The target is a PepSY domain-containing protein from Lachnospiraceae.

Target sequence: MNYPLPNEPWKPVNIAEIPDLEAQLAAAKGTPEYGTLKSQYDGPDHGIDYHDETGKFTIAVGWHVDTSGNIVRD

Starting antibody Fv, with heavy chain (HC) and light chain (LC) each numbered sequentially: VH: EVQLVESGGALVQPGRSLRLSCAASGFTFSSAEMHWVRQAPGKGLEWVSGIRYSGGKTGYADSVKGRFTISRDNAKNSLYLQVNSLRAEDTALYYCVKATFVDPDDPILYRIFAYWGQGTLVTVSS VL: DIVMTQFPLSLPVTPGEPASISCRSSQSLLYSNGYNGLDWYLQKPGQSPQLLIYLVSNRFSGVPDRFSGSGSGTDFTLKISRVEAEDVGVYYCMQTYRRPTFGQGTRLEIK

Predicted structure:
């Protein structure tokens, strides 16, 4: 799978990446790729939750943004 | 129309356990992020724990980590807090809280604690 | 955790007069995108807390425009332009930059 974000889903998501993630998910909505793209970042091992109705993420409960913009566990 | 009704608070001795419950109605519970906030008598507010809508991500205040467990049953529209190894400082009114998310013209939604129940009282005393 | 400190802890006011409550955080609440994770709550006597202001200055639905918020970084202020009897209660600031923490509260009373 190719997208502008890292291909290593265990790597911390940086807050600067969120606009591109949201744009990619919006473009993929209604296609077979949507579920796979969503699961890479909206899964239980990542610090962001996707809200289908708004097309935006929240910082997940138990996570925060550090001083480098990385989304990490509390 | 959002209703949150807590229960399970009691007077208990130190070291004992309780299970607090919150019955939710008036919204799609399975899509809602839920929290517990407590208030010791005559004191301020303390966030205790939060849980993702599907239950897979949780957060805890350091004061309760390892002793309290938040959980949910989306089929029963219910939120739970298992409170173990209770101490005198856990004496408080425990509120069930529903988060909502506002869009601040930013890629990331902002969490607010918009809806609160009336609380259930836990008293820990010898 | 981020410690939130409120001033004053007790605030007697005459009805119709302004009131000002300060909140200071032990760390900056400013995100790189320019917003600050700081909210204000009011707990009226015998009631559950209610949200007044989110993201420093945004009034929540139904909150009168006599309430306003300002500040950035570590220093924040809630102002009530003309205090009314129904404004009595305890005011809390809360940060959302990390795990939520509240200030100790400011009790507003009619003198």
């Amino acid at each position: 799978m190719n997208y502008p974000l890292p291909n290593e889903p265990w790597k911390p998501v940086n807050i600067a990446e969120i606009p591109d993630l949201e744009a990619q998910l919006a473009a993929a909505k209604g296609t077979p790729e949507y579920g796979t793209l969503k699961s890479q970042y909206d899964g239980p091992d990542h610090g962001i939750d996707y809200h289908d109705e708004t097309g935006k993420f929240t910082i997940a409960v138990g996570w925060h943004v550090d001083t480098s913009g990385n989304i990490v566990r509390d | 129309e959002v209703q949150l009704v807590e229960s399970g608070g009691a007077l208990v001795q130190p070291g004992r356990s309780l299970r607090l419950s919150c019955a939710a109605s008036g919204f799609t519970f399975s899509s809602a992020e839920m929290h517990w906030v407590r208030q010791a008598p005559g004191k301020g507010l303390e966030w205790v724990s939060g849980i993702r809508y599907s239950g897979g991500k949780t957060g805890y205040a350091d004061s309760v980590k390892g002793r309290f467990t938040i959980s949910r049953d989306n089929a029963k529209n219910s939120l739970y807090l298992q409170v173990n190894s209770l101490r005198a400082e856990d004496t408080a009114l425990y509120y069930c809280v529903k988060a909502t998310f506002v869009d601040p013209d930013d890629p990331i939604l902002y969490r607010i604690f918009a809806y609160w129940g009336q609380g259930t009282l836990v008293t820990v005393s010898s | 955790d981020i410690v939130m400190t409120q001033f004053p802890l007790s605030l007697p006011v005459t009805p119709g007069e302004p009131a000002s409550i300060s909140c200071r955080s032990s760390q900056s609440l400013l995100y790189s995108n320019g917003y600050n994770g700081l909210d204000w709550y009011l707990q009226k006597p015998g009631q559950s807390p209610q949200l007044l202001i989110y993201l420093v200055s945004n009034r929540f639905s139904g909150v009168p425009d006599r309430f306003s918020g300002s500040g950035s970084g570590t220093d924040f202020t809630l102002k009530i332009s003309r205090v009314e009897a129904e404004d009595v209660g305890v005011y809390y600031c809360m940060q959302t930059y990390r795990r939520p923490t509240f200030g100790q509260g400011t009790r507003l009373e009619i003198k």

Every structure and change in binding here is computed, not measured.

What does HC E33R do to the strength of the complex? Glu33, in CDR-H1, rests against target Val61 and lies near the like charge of target Asp49.

Prediction: It greatly weakens it, and no reliable pose emerges. Reversing the charge looks attractive, but HC Arg52 and Lys57 already pair with Asp49, so another long cation may crowd them.

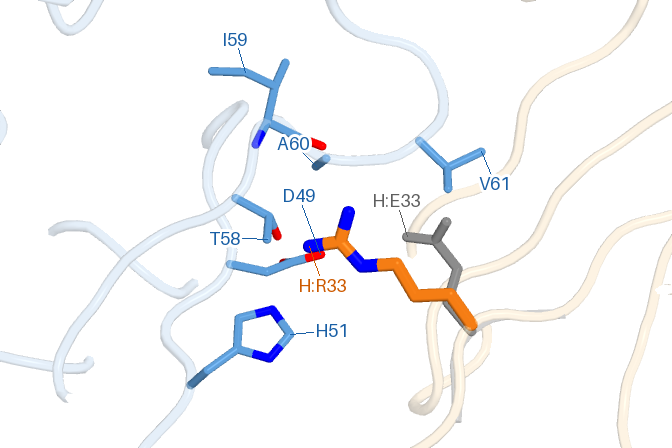
HC E33R overlaid on the earlier pose near target Asp49 and Val61, with the old side chain gray, the new one orange and target residues blue. The close-ups each come from a single predicted structure, whose polar contacts are dashed; the description keeps to bonds found in a majority of the models.

What is the impact of LC Y31A on binding strength? Tyr31, in CDR-L1, only grazes target Val65.

Prediction: Binding strength falls sharply, and the binder's placement becomes uncertain. So light a contact hardly explains this; perhaps the ring also supports its loop.

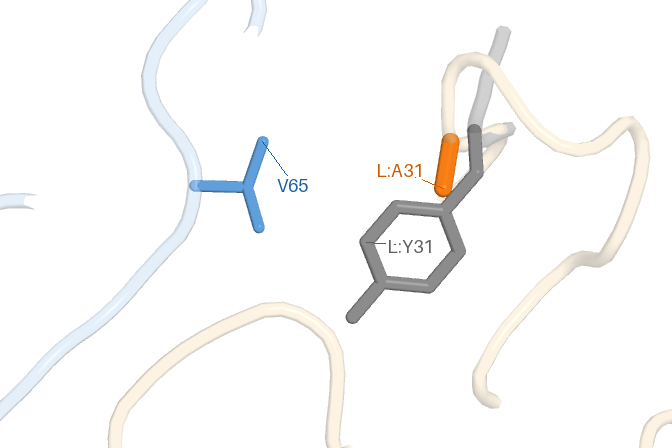
LC Y31A overlaid on the earlier pose beside target Val65.

Should we expect LC R98S to leave binding intact, or change it? Arg98, in CDR-L3, lies against target His64 and hydrogen-bonds to the Val65 backbone.

Prediction: Change it, much for the worse, with no dependable pose. Serine is probably too short to cover His64 as arginine does.

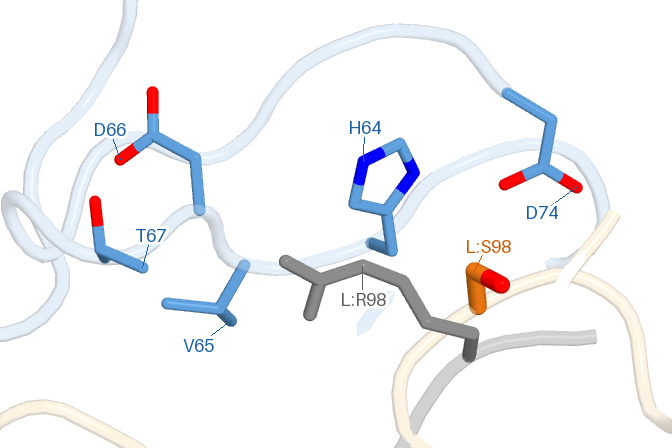
LC R98S near target His64 and Val65.

Would combining HC K57R, HC I108L and LC Y97L hurt the binder's grip? Lys57, in CDR-H2, hydrogen-bonds to the target backbone at Gly43, His46 and Ile48, touches Pro44 and Ala60, and forms a salt bridge with Asp49. Ile108, in CDR-H3, nestles against target Ile15, Ile18, Thr58 and Ile59. Tyr97, in CDR-L3, brushes target His64 and Val65.

Prediction: Yes, it would weaken binding severely. The pose is unresolved, and this variant alone cannot tell us which mutation is responsible.

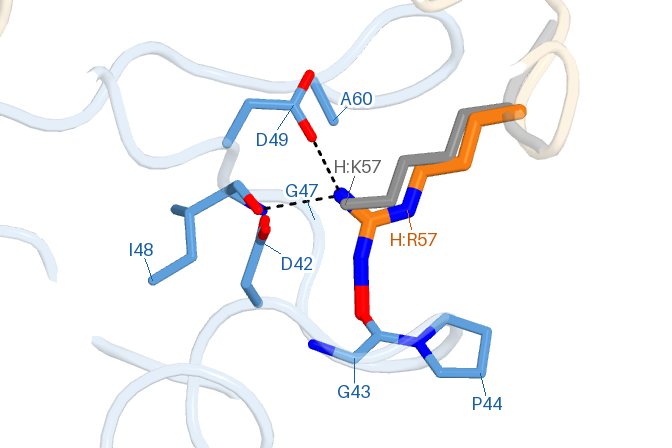
HC K57R near target Gly43, Ile48 and Asp49.

How does the HC I108R variant bind compared with the reference, our best design so far and still the starting one? The isoleucine being replaced sits among three target isoleucines and Thr58.

Prediction: It binds more weakly than the reference. Arg108 gives up that packing and lies near positively charged target Lys56, which loses its salt bridge to HC Asp103. HC Tyr53 gains contacts with target Asp49, Tyr50 and His51, but these apparently cannot pay for putting a charge at a greasy patch.

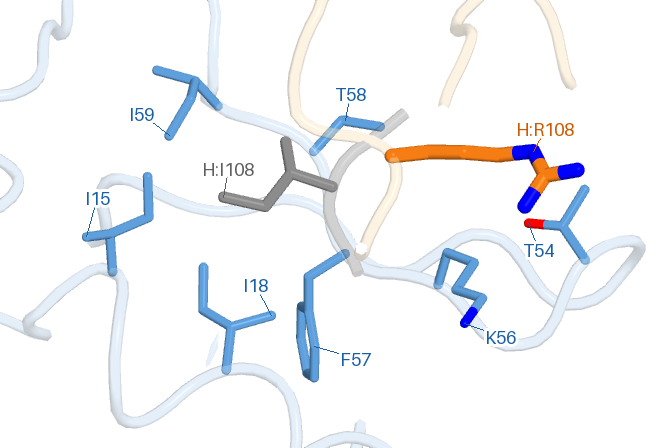
HC I108R near target Ile15, Ile18 and Lys56.

What do HC Y53S, F101W and R111K together do to the strength of the complex? Tyr53, in CDR-H2, skims target Asp42 and Tyr50. In CDR-H3, Phe101 presses on target His51 and Thr58, while Arg111 hydrogen-bonds to the target's Ile59 backbone.

Prediction: They weaken it greatly, leaving no trustworthy pose. Tryptophan may be too bulky or lysine too short, but the effects cannot be separated.

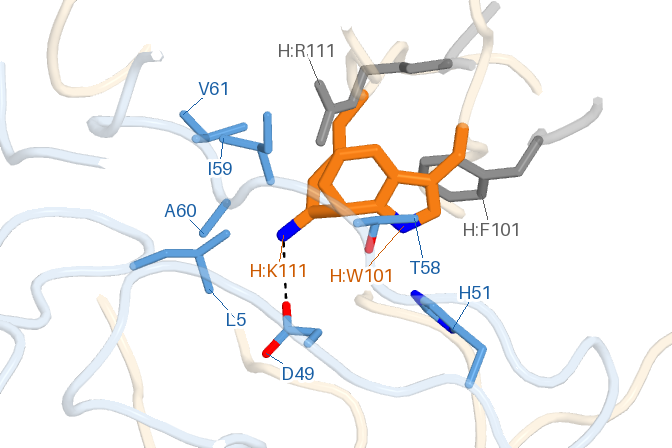
HC F101W and R111K near target His51, Thr58 and Ile59.

What is the impact of HC K57R alone on binding strength? Recall that this lysine engages three target backbone positions as well as Asp49.

Prediction: Binding strength drops steeply, and no clear pose is found. Charge alone is not enough: lysine's compact ammonium tip probably fits a cluster of oxygens that arginine's broad, flat group cannot. This mutation could account for the earlier triple variant's result.

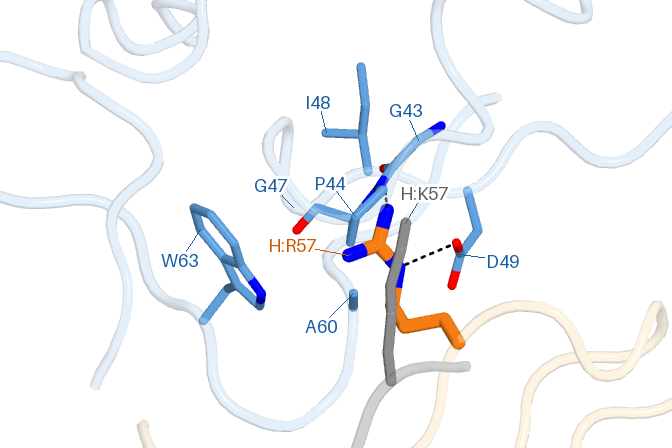
HC K57R near target Gly43, Pro44, Ile48 and Asp49.

Should we expect HC P107E, I108S and L109I to leave binding intact, or change it? In CDR-H3, Pro107 meets target Pro19, and Ile108 covers the target's isoleucine patch. Leu109 touches target His51, Thr54, Lys56 and Thr58, and makes a backbone-to-backbone hydrogen bond with Phe57.

Prediction: Change it, greatly for the worse, with no settled pose. Two nonpolar contacts turn polar and the loop loses proline's rigidity, all plausible costs, though none is isolated here.

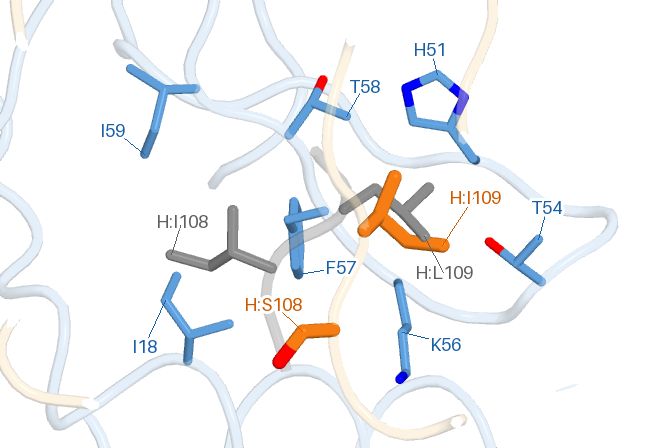
HC I108S and L109I overlaid on the earlier pose near target Ile18, His51 and Phe57.

Would HC E33F, HC K57Y and LC R98N together hurt the binder's grip? Glu33 touches target Val61, Lys57 binds the target's Gly43 loop and Asp49, and Arg98 contacts target His64 and Val65.

Prediction: Yes, they would weaken binding drastically, and the pose is uncertain. Each position has already proved sensitive to another mutation, so any or all could contribute.

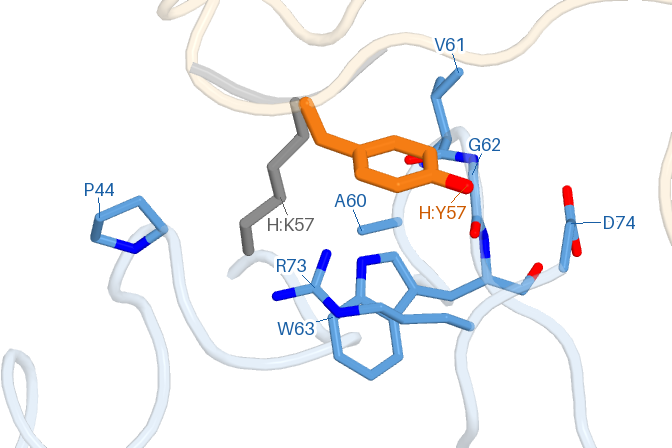
HC K57Y overlaid on the earlier pose near target Pro44, Ala60 and Val61.

How does the variant with only HC I108L bind compared with the reference? Ile108, once again, contacts target Ile15, Ile18, Thr58 and Ile59.

Prediction: It binds more tightly than the reference. Leu108 keeps all those partners and adds target Phe57. Moving the branch one carbon outward seems to fill the patch better while staying hydrophobic, a benefit hidden when K57R came with it. This variant becomes the reference.

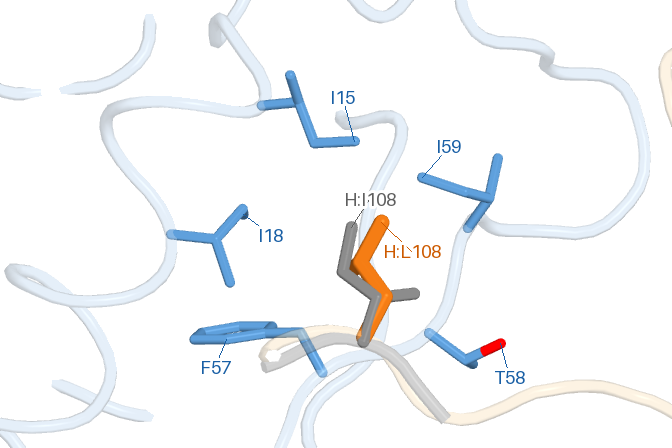
HC I108L against target Ile15, Ile18, Phe57, Thr58 and Ile59.

What does adding HC S54D, HC D105G and LC Y97L do to the strength of the complex? Ser54 in CDR-H2 and Asp105 in CDR-H3 make no lasting contact with the target, and Tyr97 just reaches target His64 and Val65.

Prediction: It strengthens it. Asp54 still has no steady partner, Gly105 grazes target Lys56, and Leu97 brushes the same residues as the tyrosine did. HC Lys57 gains a hydrogen bond to the target's Asp42 backbone, while HC Arg52 loses its salt bridge to Asp42 and LC Arg98 its bond to Val65. These exchanges do not clearly explain the gain, and no single mutation can claim it. All three join HC I108L in the new reference.

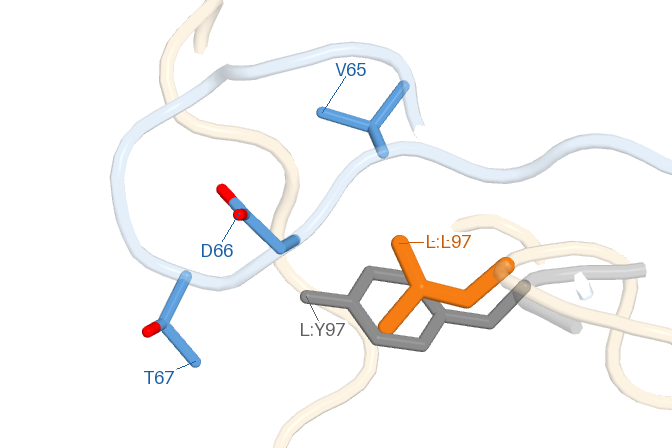
LC Y97L near target Val65, Asp66 and Thr67.

What is the impact of HC E33D on binding strength? Glu33 still sits against target Val61 and near Asp49.

Prediction: Binding strength decreases. Asp33 keeps both neighbors, but HC Arg52 no longer leans on target Asp49, and HC Lys57 loses its bond to the Asp42 backbone. Glutamate's extra length may help position these basic side chains, a job that arginine would not do either.

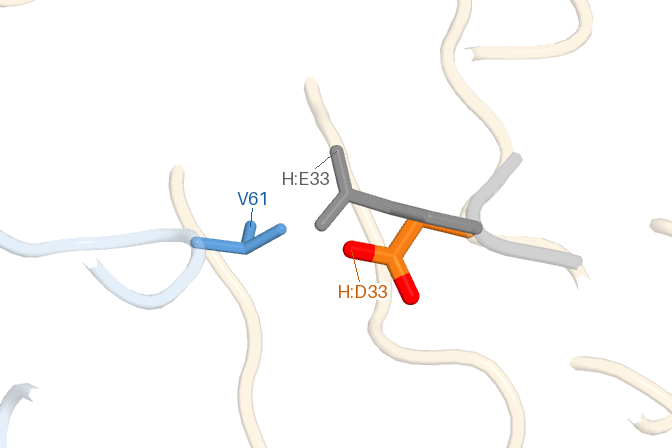
HC E33D beside target Val61.

Should we expect LC L97A to leave binding intact, or change it? Leu97 makes only glancing contact with target His64 and Val65.

Prediction: Leave it essentially intact. Ala97 grazes the same pair, and LC Arg98 regains its hydrogen bond to the Val65 backbone. Leucine's bulk seems to contribute little here. With no clear gain, the reference keeps Leu97.

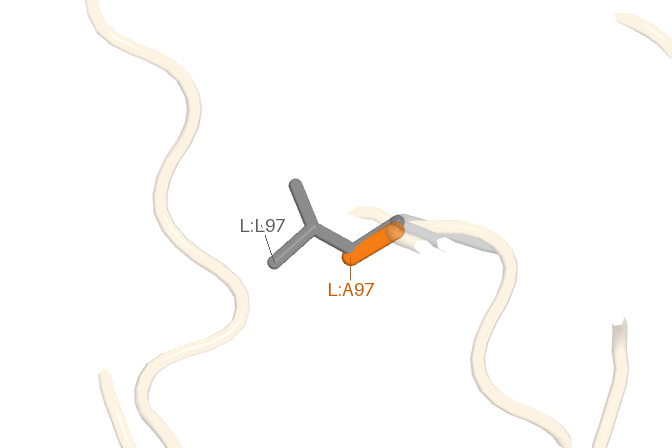
LC L97A, with no target residue close enough to be drawn.

Would HC L109V hurt the binder's grip? In the reference, Leu109 rests on target His51, Thr54 and Lys56, with its backbone bonded to that of Phe57.

Prediction: No, binding should hold about steady. Val109 preserves these contacts and adds packing and a backbone hydrogen bond with target Thr58. Either aliphatic side chain seems adequate, perhaps because the main chain does much of the work. Leu109 stays.

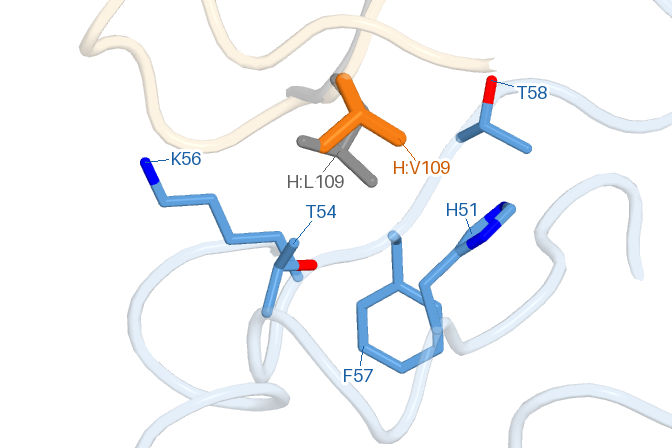
HC L109V near target His51, Thr54, Lys56, Phe57 and Thr58.

How does the variant with HC G105H, L108R and R111Y bind compared with the reference? Gly105 skims target Lys56, Leu108 fills the patch around target Ile15 and Phe57, and Arg111 bonds to the target's Ile59 backbone.

Prediction: It binds far more weakly than the reference. His105 and Tyr111 find no steady partners. Arg108 touches target Ile15 and Ile18 and bonds to the Ile15 backbone, but loses Phe57, Thr58 and Ile59. HC Glu33 also parts from target Val61. Lost hydrophobic packing probably contributes, as with I108R, though the mutations' shares are unknown.

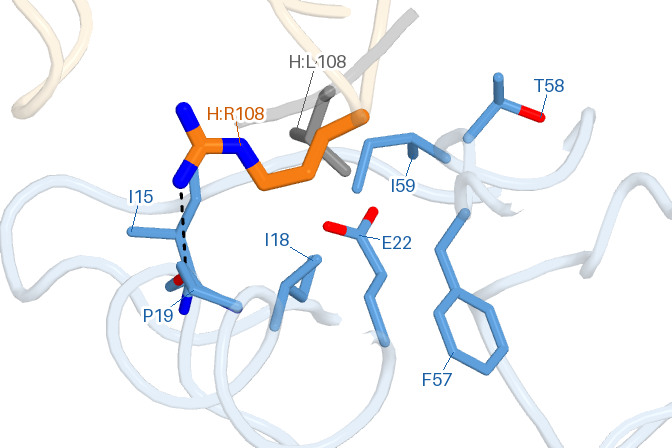
HC L108R near target Ile15, Ile18 and Phe57.

What does HC R111Y by itself do to the strength of the complex? Arginine's contact here is its hydrogen bond to the backbone of target Ile59.

Prediction: It weakens it. Tyr111 makes no stable contact, HC Glu33 loses target Val61, and HC Lys57 loses the target's Asp42 backbone. Arginine's reach and hydrogen-bonding tip probably steady the surrounding interface. The drop is smaller than in the preceding variant, suggesting that the other mutations there added to the cost.

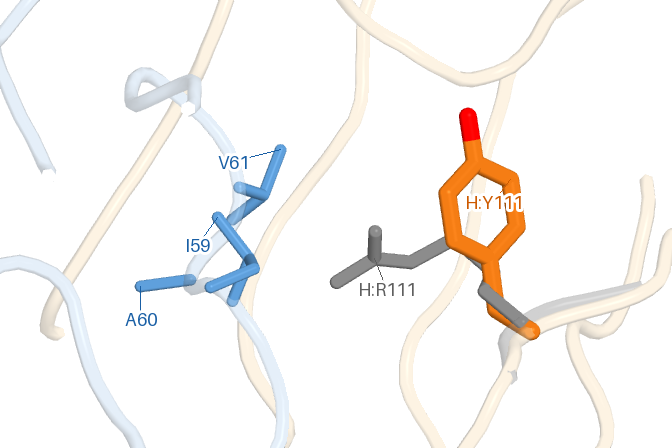
HC R111Y near target Ile59, Ala60 and Val61.

What is the impact of HC K57Y, HC G59Q and LC Y31N on binding strength? Lys57 now bonds to the target backbone at Asp42, Gly43, His46 and Ile48, pairs with Asp49 and touches Ala60. Gly59, in CDR-H2, grazes target Val61 and Gly62, and Tyr31 now sits against target Val65.

Prediction: Binding strength decreases. The binder shifts, with Tyr57 lying on target Pro44 and Ala60 and bonding to the Val61 backbone. Gln59 and HC Trp47 meet Val61, while Asn31 has no steady contact. The new contacts apparently cannot replace the lysine's network and the LC tyrosine's packing, although we cannot apportion the loss. The reference stands.

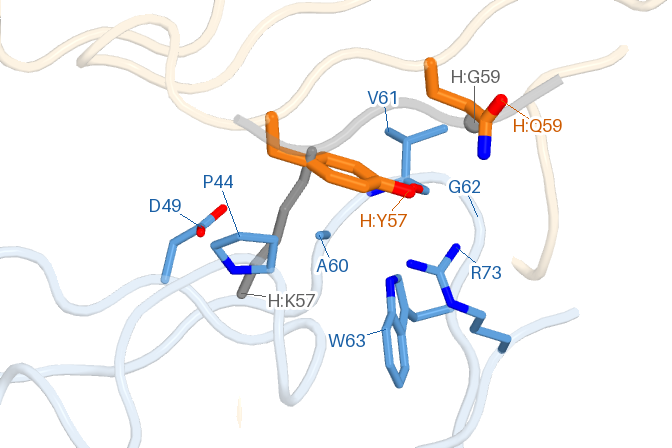
HC K57Y and G59Q near target Pro44, Ala60 and Val61.

The best design overall carries HC S54D, D105G and I108L with LC Y97L. It is predicted to bind far better than the starting antibody, with a confidently modelled interface.

Final sequence: VH: EVQLVESGGALVQPGRSLRLSCAASGFTFSSAEMHWVRQAPGKGLEWVSGIRYDGGKTGYADSVKGRFTISRDNAKNSLYLQVNSLRAEDTALYYCVKATFVDPGDPLLYRIFAYWGQGTLVTVSS VL: DIVMTQFPLSLPVTPGEPASISCRSSQSLLYSNGYNGLDWYLQKPGQSPQLLIYLVSNRFSGVPDRFSGSGSGTDFTLKISRVEAEDVGVYYCMQTLRRPTFGQGTRLEIK

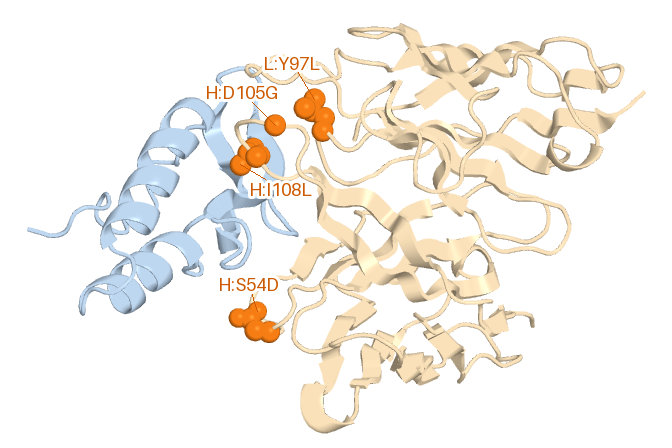
The final complex, with the target pale blue, the binder pale orange and side chains that differ from the start as orange spheres.

What, then, does this target want from a binder? Around target Asp42 to Asp49, the predictions favor lysine at HC 57 for the backbone oxygens, with HC Arg52 sharing Asp49 and glutamate at HC 33 despite its like charge.

On the patch formed by target Ile15, Ile18, Phe57, Thr58 and Ile59, they favor a hydrophobic residue at HC 108, leucine being the best tried. Leucine or valine serves at HC 109, and arginine at HC 111 reaches the Ile59 backbone. HC Phe101 on target His51, Asp103 on Lys56 and Pro107 on Pro19 complete this face, though none was tested alone.

Near target His64 and Val65, the predictions favor keeping LC Tyr31 and Arg98, while LC 97 accepts leucine or alanine. They argue against a positive charge at HC 33 or 108, tyrosine at HC 111, and trimming LC 31 or 98 to small side chains. Even charge-preserving swaps such as HC K57R and E33D are predicted to cost binding, so shape and reach need to match as well as charge.